The target is a bacterial DUF4296 domain-containing protein, or possibly one domain of it.

Target sequence: MWQRSALIALCAVLLAACSGSDDRFVETYTDILVVRMSQRDSTDGNRQVQDVLAKHGYSEEAFRREFIERARDPERLRTLLDTARARALRHVELKAKLQQSNRQR

The binding site lies on helices that mix hydrophobic residues, such as Ile32, Phe63, Phe67 and Ile68, with charged ones, such as Arg36, Glu60, Arg64 and Arg72. The binder is a nanobody.

Starting sequence: EVQLVESGGGLVQPGGSLRLSCAASGGTFSIYVMGWFRQAPGKEREFVAAIDNKGSITAYADSVKGRFTISADNSKNTAYLQMNSLKPEDTAVYYCAKMSYFVGVDWGQGTLVTVSS

The structures are models, and every gain, loss or tie in binding is computed rather than measured. Each variant makes its swaps in the best design so far.

## Variant 1: F29Y/F102D

In the binder, Phe29 of CDR1 has no steady contact, while Phe102 of CDR3 rests against target Arg36. Predicted affinity is essentially unchanged, so the starting design stays. Both new residues lie against Arg36, suggesting that this contact does not need a ring at position 102.

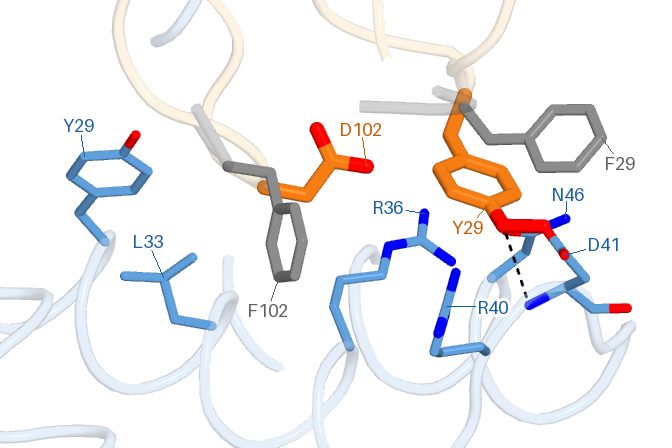
F29Y/F102D near target Tyr29, Leu33 and Arg36, with old side chains gray, new ones orange and target residues blue. In every panel, a dashed line is a polar contact in that particular model; the text goes by what most predictions agree on, which may be fewer bonds.

## Variant 2: F29I/I57L/A59D

Binder Phe29 has no steady partner. In CDR2, Ile57 lies across target Glu61, Arg64, Arg65 and Ile68, and Ala59 grazes Ile68, Glu69 and Arg72. The variant ranks level with the start and is not kept. Asp59 forms a salt bridge to Arg72, but Leu57 loses Glu61 and Ile68, so gain and loss may cancel.

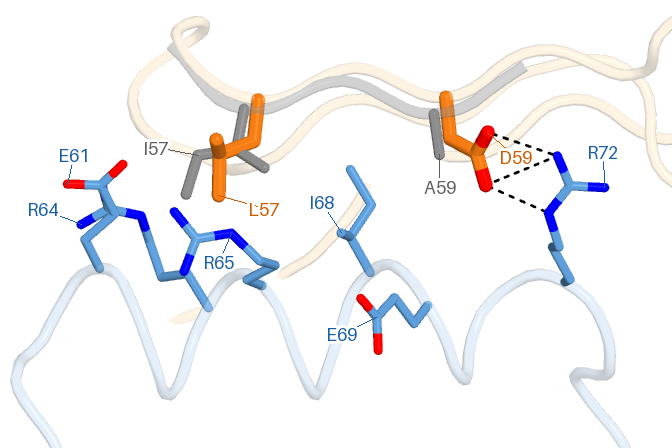
I57L/A59D beside target Arg64, Arg65, Ile68 and Arg72.

## Variant 3: I31F/Y101H/V103G

Binder Ile31 only brushes target Glu60, Phe63 and Arg64. Tyr101 contacts target Tyr29, Ile32, Phe63 and Phe67, and Val103 skims Arg85. Predicted affinity increases greatly, making this the best design so far.

Phe31 now nestles among target Ile32, Val49, Glu60, Phe63, Arg64 and Phe67. His101 keeps a backbone hydrogen bond to target Tyr29 and leans on it and Leu33. The new phenyl ring seems to take over a largely hydrophobic pocket from Tyr101, though no single swap can be given the credit.

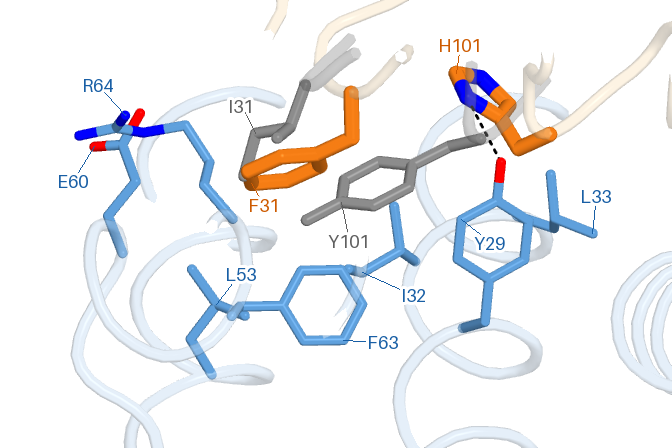
I31F/Y101H among target Tyr29, Ile32, Leu33 and Phe63.

## Variant 4: I57L/G104P

Binder Ile57 sits on target Arg64, Arg65 and Ile68, and Gly104 just reaches Leu81. This pair ranks far lower and is dropped. The binder can no longer be placed reliably. Since Leu57 is tolerated in variant 2, suspicion falls on proline, whose rigid backbone may distort CDR3.

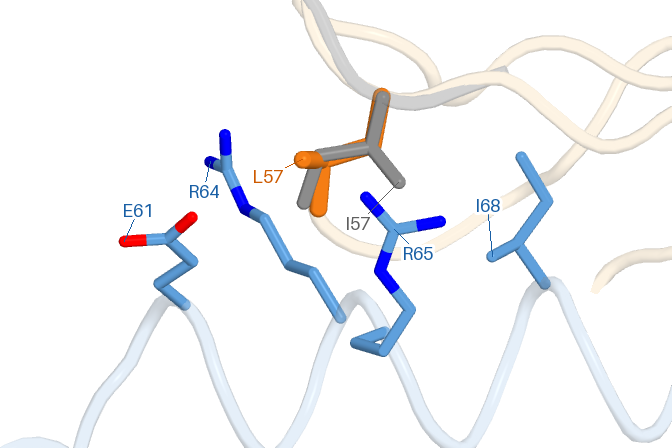
I57L with target Glu61, Arg64, Arg65 and Ile68.

## Variant 5: F29E/N53Q/G104M

Binder Phe29 now rests on target Arg36, while Asn53 and Gly104 lightly touch Arg64 and Leu81, respectively. Predicted affinity decreases, so variant 3 stands. None of the new side chains finds a steady partner, and Phe31 loses target Glu60. Losing the ring against Arg36 may contribute, as glutamate supplies no salt bridge in its place.

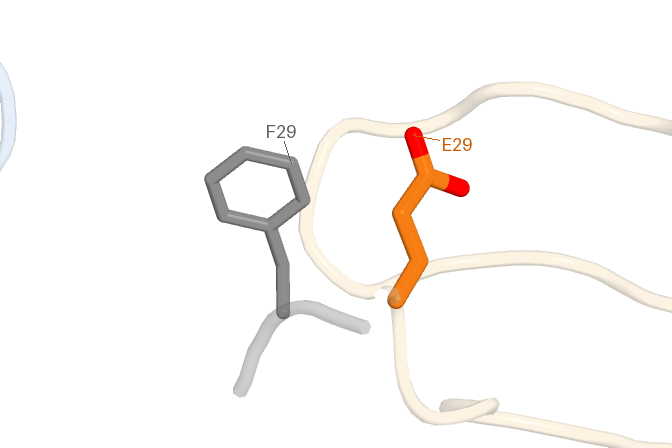
F29E, with the old binder laid onto the new pose and no target residue close enough to draw.

## Variant 6: F31Y/T58L/F102Y

Binder Phe31 occupies the pocket, Thr58 grazes target Ile68, and Phe102 lies on target Met37. The variant ranks much lower and is discarded. With no dependable pose, contacts cannot explain why. One possibility is that the pocket has neither room nor a polar partner for tyrosine's hydroxyl.

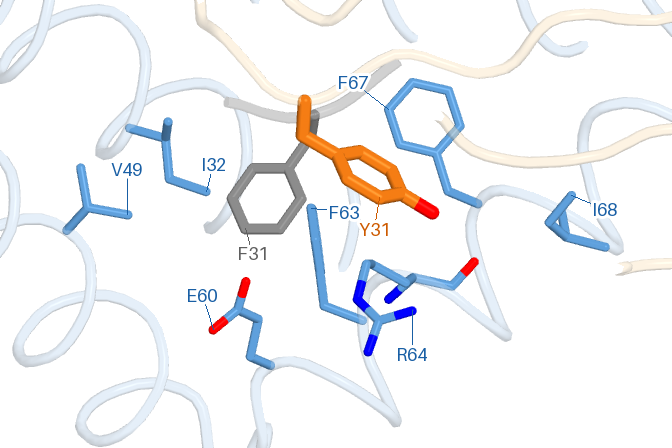
F31Y laid onto the earlier design's pose, among target Ile32, Val49, Phe63 and Phe67.

## Variant 7: I51M/A59Q

Binder Ile51 and Ala59 both skim target Ile68, and Ala59 also approaches Glu69 and Arg72. The swaps decrease predicted affinity and are not kept. Yet Gln59 settles on Ile68 and hydrogen-bonds to Glu69 and Arg72, while Met51 stays peripheral. These contacts do not account for the decline.

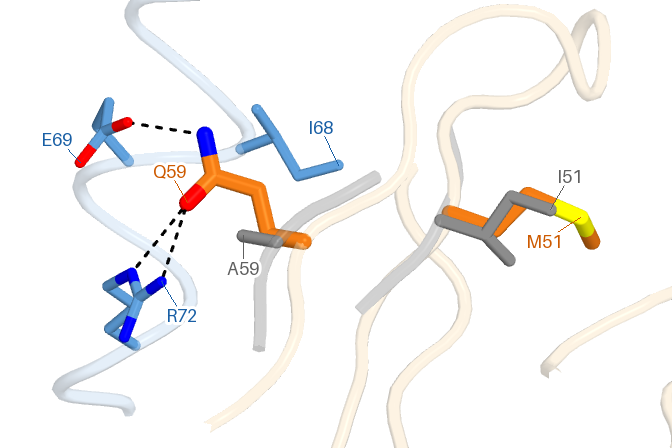
I51M/A59Q near target Ile68, Glu69 and Arg72.

## Variant 8: A59M/H101M

Binder Ala59 makes only glancing contacts, and His101 leans on target Tyr29 and Leu33. The ranking hardly moves, leaving variant 3 in place. Met59 covers target Ile68, Glu69 and Arg72, and Met101 adds Ile32. The extra packing may be offset by losses elsewhere, including the backbone hydrogen bond between binder Tyr60 and target Arg72.

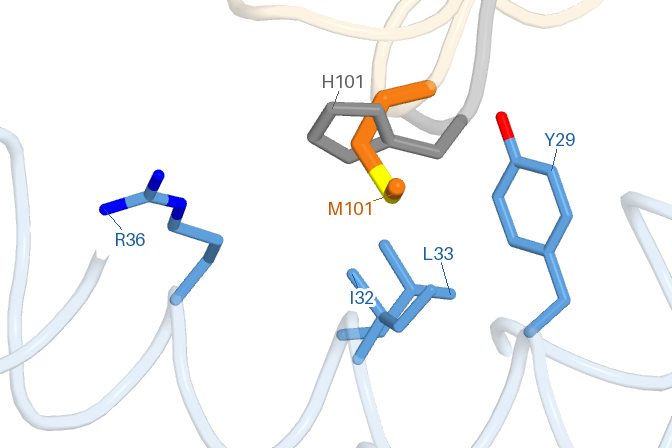
H101M beside target Tyr29, Ile32, Leu33 and Arg36.

## Variant 9: I57N/M99L

Binder Ile57 spans target Arg64, Arg65 and Ile68, while Met99 meets Ala71 and Leu77. A large decrease in predicted affinity rules the variant out. Leu99 keeps both partners, whereas Asn57 hydrogen-bonds to target Glu61 but gives up both arginines. A surface hydrogen bond competes with water and probably repays little of the lost packing, although Leu99 may share the blame.

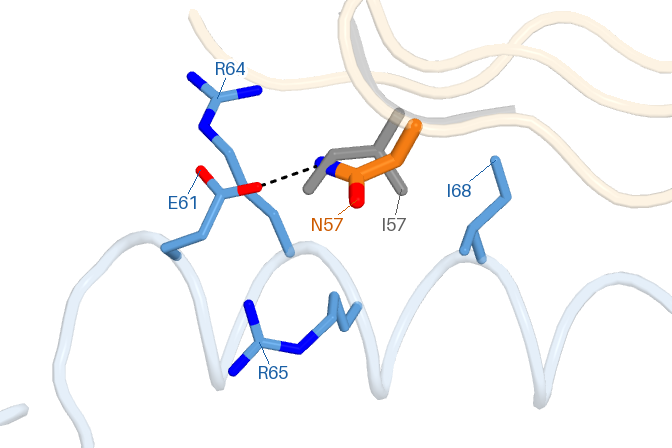
I57N facing target Glu61, Arg64, Arg65 and Ile68.

## Variant 10: F31L/D52H/T58Q

Binder Phe31 fills the pocket, Asp52 forms a salt bridge with target Arg64, and Thr58 brushes target Ile68. This combination ranks lower and is set aside. Leu31 has no steady contact, His52 touches Arg64 without the salt bridge, and binder Lys54 loses its own bridge to target Glu60. Both the vacated pocket and the broken charge pairs are plausible causes.

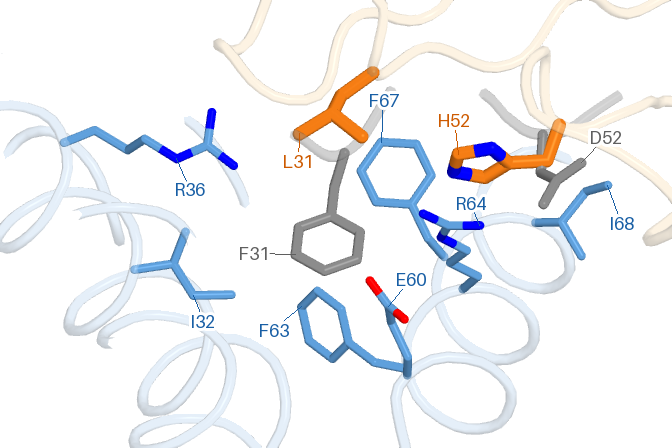
F31L/D52H near target Glu60, Phe63, Arg64 and Phe67.

## Variant 11: S100H/H101L

Binder Ser100 lightly touches target Tyr29 and Leu81, and His101 rests on target Tyr29 and Leu33. Predicted affinity decreases, and variant 3 remains the base. Leu101 adds target Ile32 and Arg36, but binder Phe29 loses Arg36 and binder Val105 loses Arg78. Local gains may come at the expense of contacts nearby.

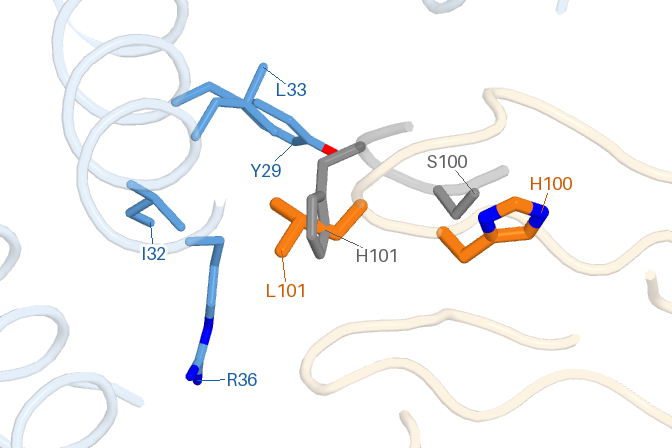
S100H/H101L beside target Tyr29, Ile32, Leu33 and Arg36.

## Variant 12: N53D/I57V

Binder Asn53 only just reaches target Arg64, while Ile57 covers Arg64, Arg65 and Ile68. The variant ranks higher and becomes the best design so far.

Asp53 makes a salt bridge to Arg64, and the smaller Val57 keeps all of isoleucine's partners. Elsewhere, binder Phe29 gains a backbone hydrogen bond to target Arg36, while His101 loses its bond to target Tyr29. The likely benefit is a complementary charge added with the packing at position 57 intact.

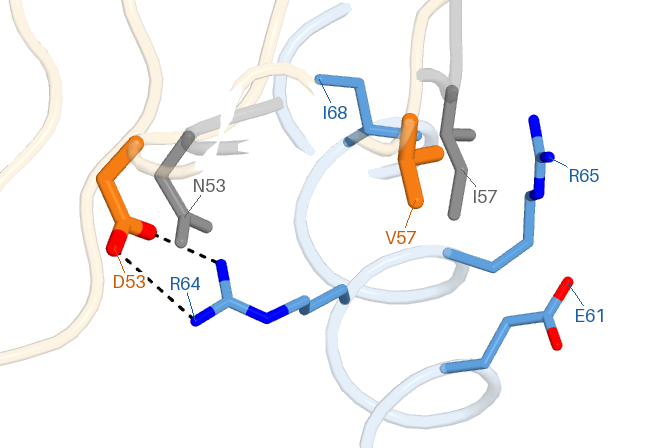
N53D/I57V with target Glu61, Arg64, Arg65 and Ile68.

## Variant 13: F31Q/G104L

Binder Phe31 sits in the pocket, with a backbone hydrogen bond to target Tyr29. Gly104 skims target Arg78, Leu81 and Asp82. Predicted affinity decreases sharply, so variant 12 stands. Gln31 merely grazes target Arg64, and Leu104 has no steady partner. A polar amide appears to be a poor substitute for a ring in these hydrophobic surroundings.

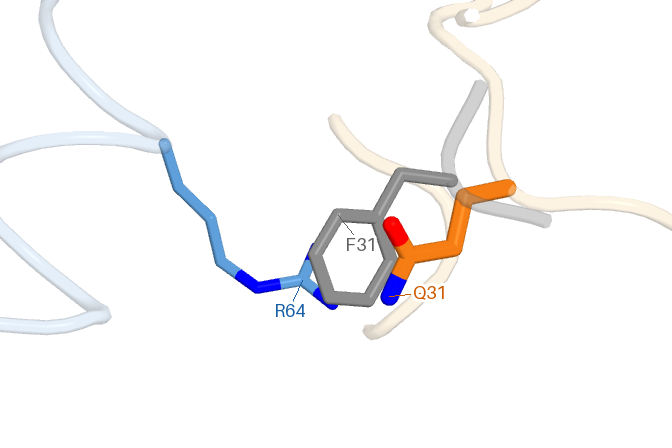
F31Q near target Arg64, with the old binder laid onto the new pose.

## Variant 14: F31V/A59I

Binder Phe31 contacts target Ile32, Val49, Phe63, Arg64 and Phe67, while Ala59 brushes Ile68, Glu69 and Arg72. The result ranks far lower and is not carried forward. Ile59 closes up against alanine's neighbors, but Val31 retains only Arg64. Valine is hydrophobic but probably too short to reach into the pocket.

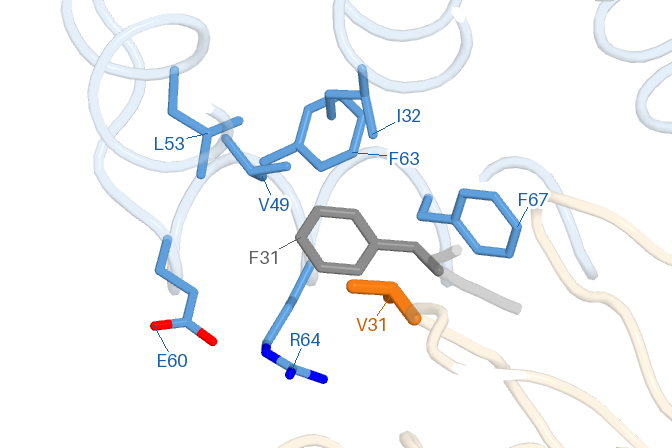
F31V with target Ile32, Val49, Phe63, Arg64 and Phe67.

## Variant 15: F29Y/F31W/G103L

Binder Phe29 holds target Arg36, Phe31 occupies the pocket, and Gly103 grazes target Asp82 and Arg85. Together these swaps decrease predicted affinity and are dropped. Trp31 reaches target Leu53 and Glu60 but loses Phe67 and the hydrogen bond to target Tyr29. Binder Tyr29 and Leu103 have no steady contacts. The larger ring may fit less well, though losing Arg36 could also matter.

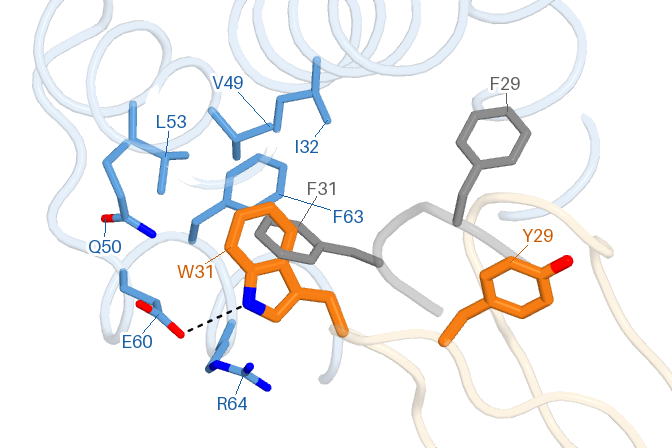
F29Y/F31W near target Ile32, Val49, Leu53 and Phe63.

## Variant 16: A59L/F102Q

Binder Ala59 skims target Ile68, Glu69 and Arg72, and Phe102 now only brushes target Arg85. Predicted affinity increases, and both swaps are kept.

Leu59 fits against Ile68, Glu69 and Arg72, while Gln102 stays at the margin. Binder His101 regains its backbone hydrogen bond to target Tyr29, and Tyr60 loses its bond to Arg72. Leucine plausibly fills space that alanine leaves empty, but methionine reaches the same residues in variant 8 without a net gain, so side-chain shape or F102Q may matter too.

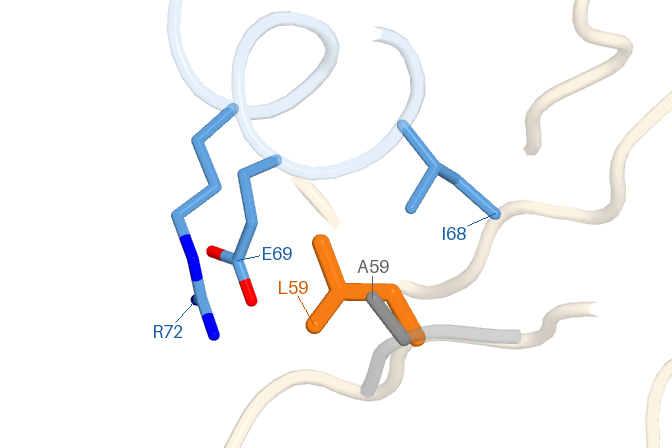
A59L facing target Ile68, Glu69 and Arg72.

## What the target favors

Variant 16 is the best design overall. It carries I31F/N53D/I57V/A59L/Y101H/F102Q/V103G and ranks far higher than the start.

Final sequence: EVQLVESGGGLVQPGGSLRLSCAASGGTFSFYVMGWFRQAPGKEREFVAAIDDKGSVTLYADSVKGRFTISADNSKNTAYLQMNSLKPEDTAVYYCAKMSHQGGVDWGQGTLVTVSS

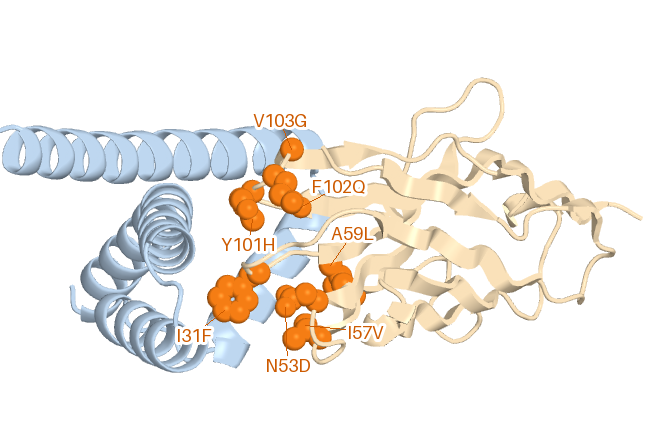
The final complex, with the target pale blue, the binder pale orange and side chains that differ from the start as orange spheres.

The predictions most consistently favor phenylalanine at binder position 31, in the pocket lined by target Ile32, Val49, Phe63 and Phe67. Every variant replacing it with a smaller, larger or more polar residue ranks lower, although each also carries other swaps. Nearby, binder Phe29 lies on target Arg36 and Met37, and His101 on target Tyr29 and Leu33.

In CDR2, the predictions favor matched charges beside aliphatic packing. Binder Asp52 and Asp53 pair with target Arg64, and Lys54 with target Glu60, while Val57 and Leu59 cover the helix around target Ile68. Further hydrophobic contacts are retained from the starting sequence: binder Val33 on target Phe67 and Ile68, Phe47 and Met99 around target Ala71, and Phe37, Val105 and Trp107 around target Pro74. Position 102 needs no aromatic ring.

The models argue against replacing Phe31, breaking the CDR2 salt bridges, or trading packing at position 57 for a polar contact. They also favor leaving Gly104 alone, since the variants with proline, methionine or leucine there all rank lower.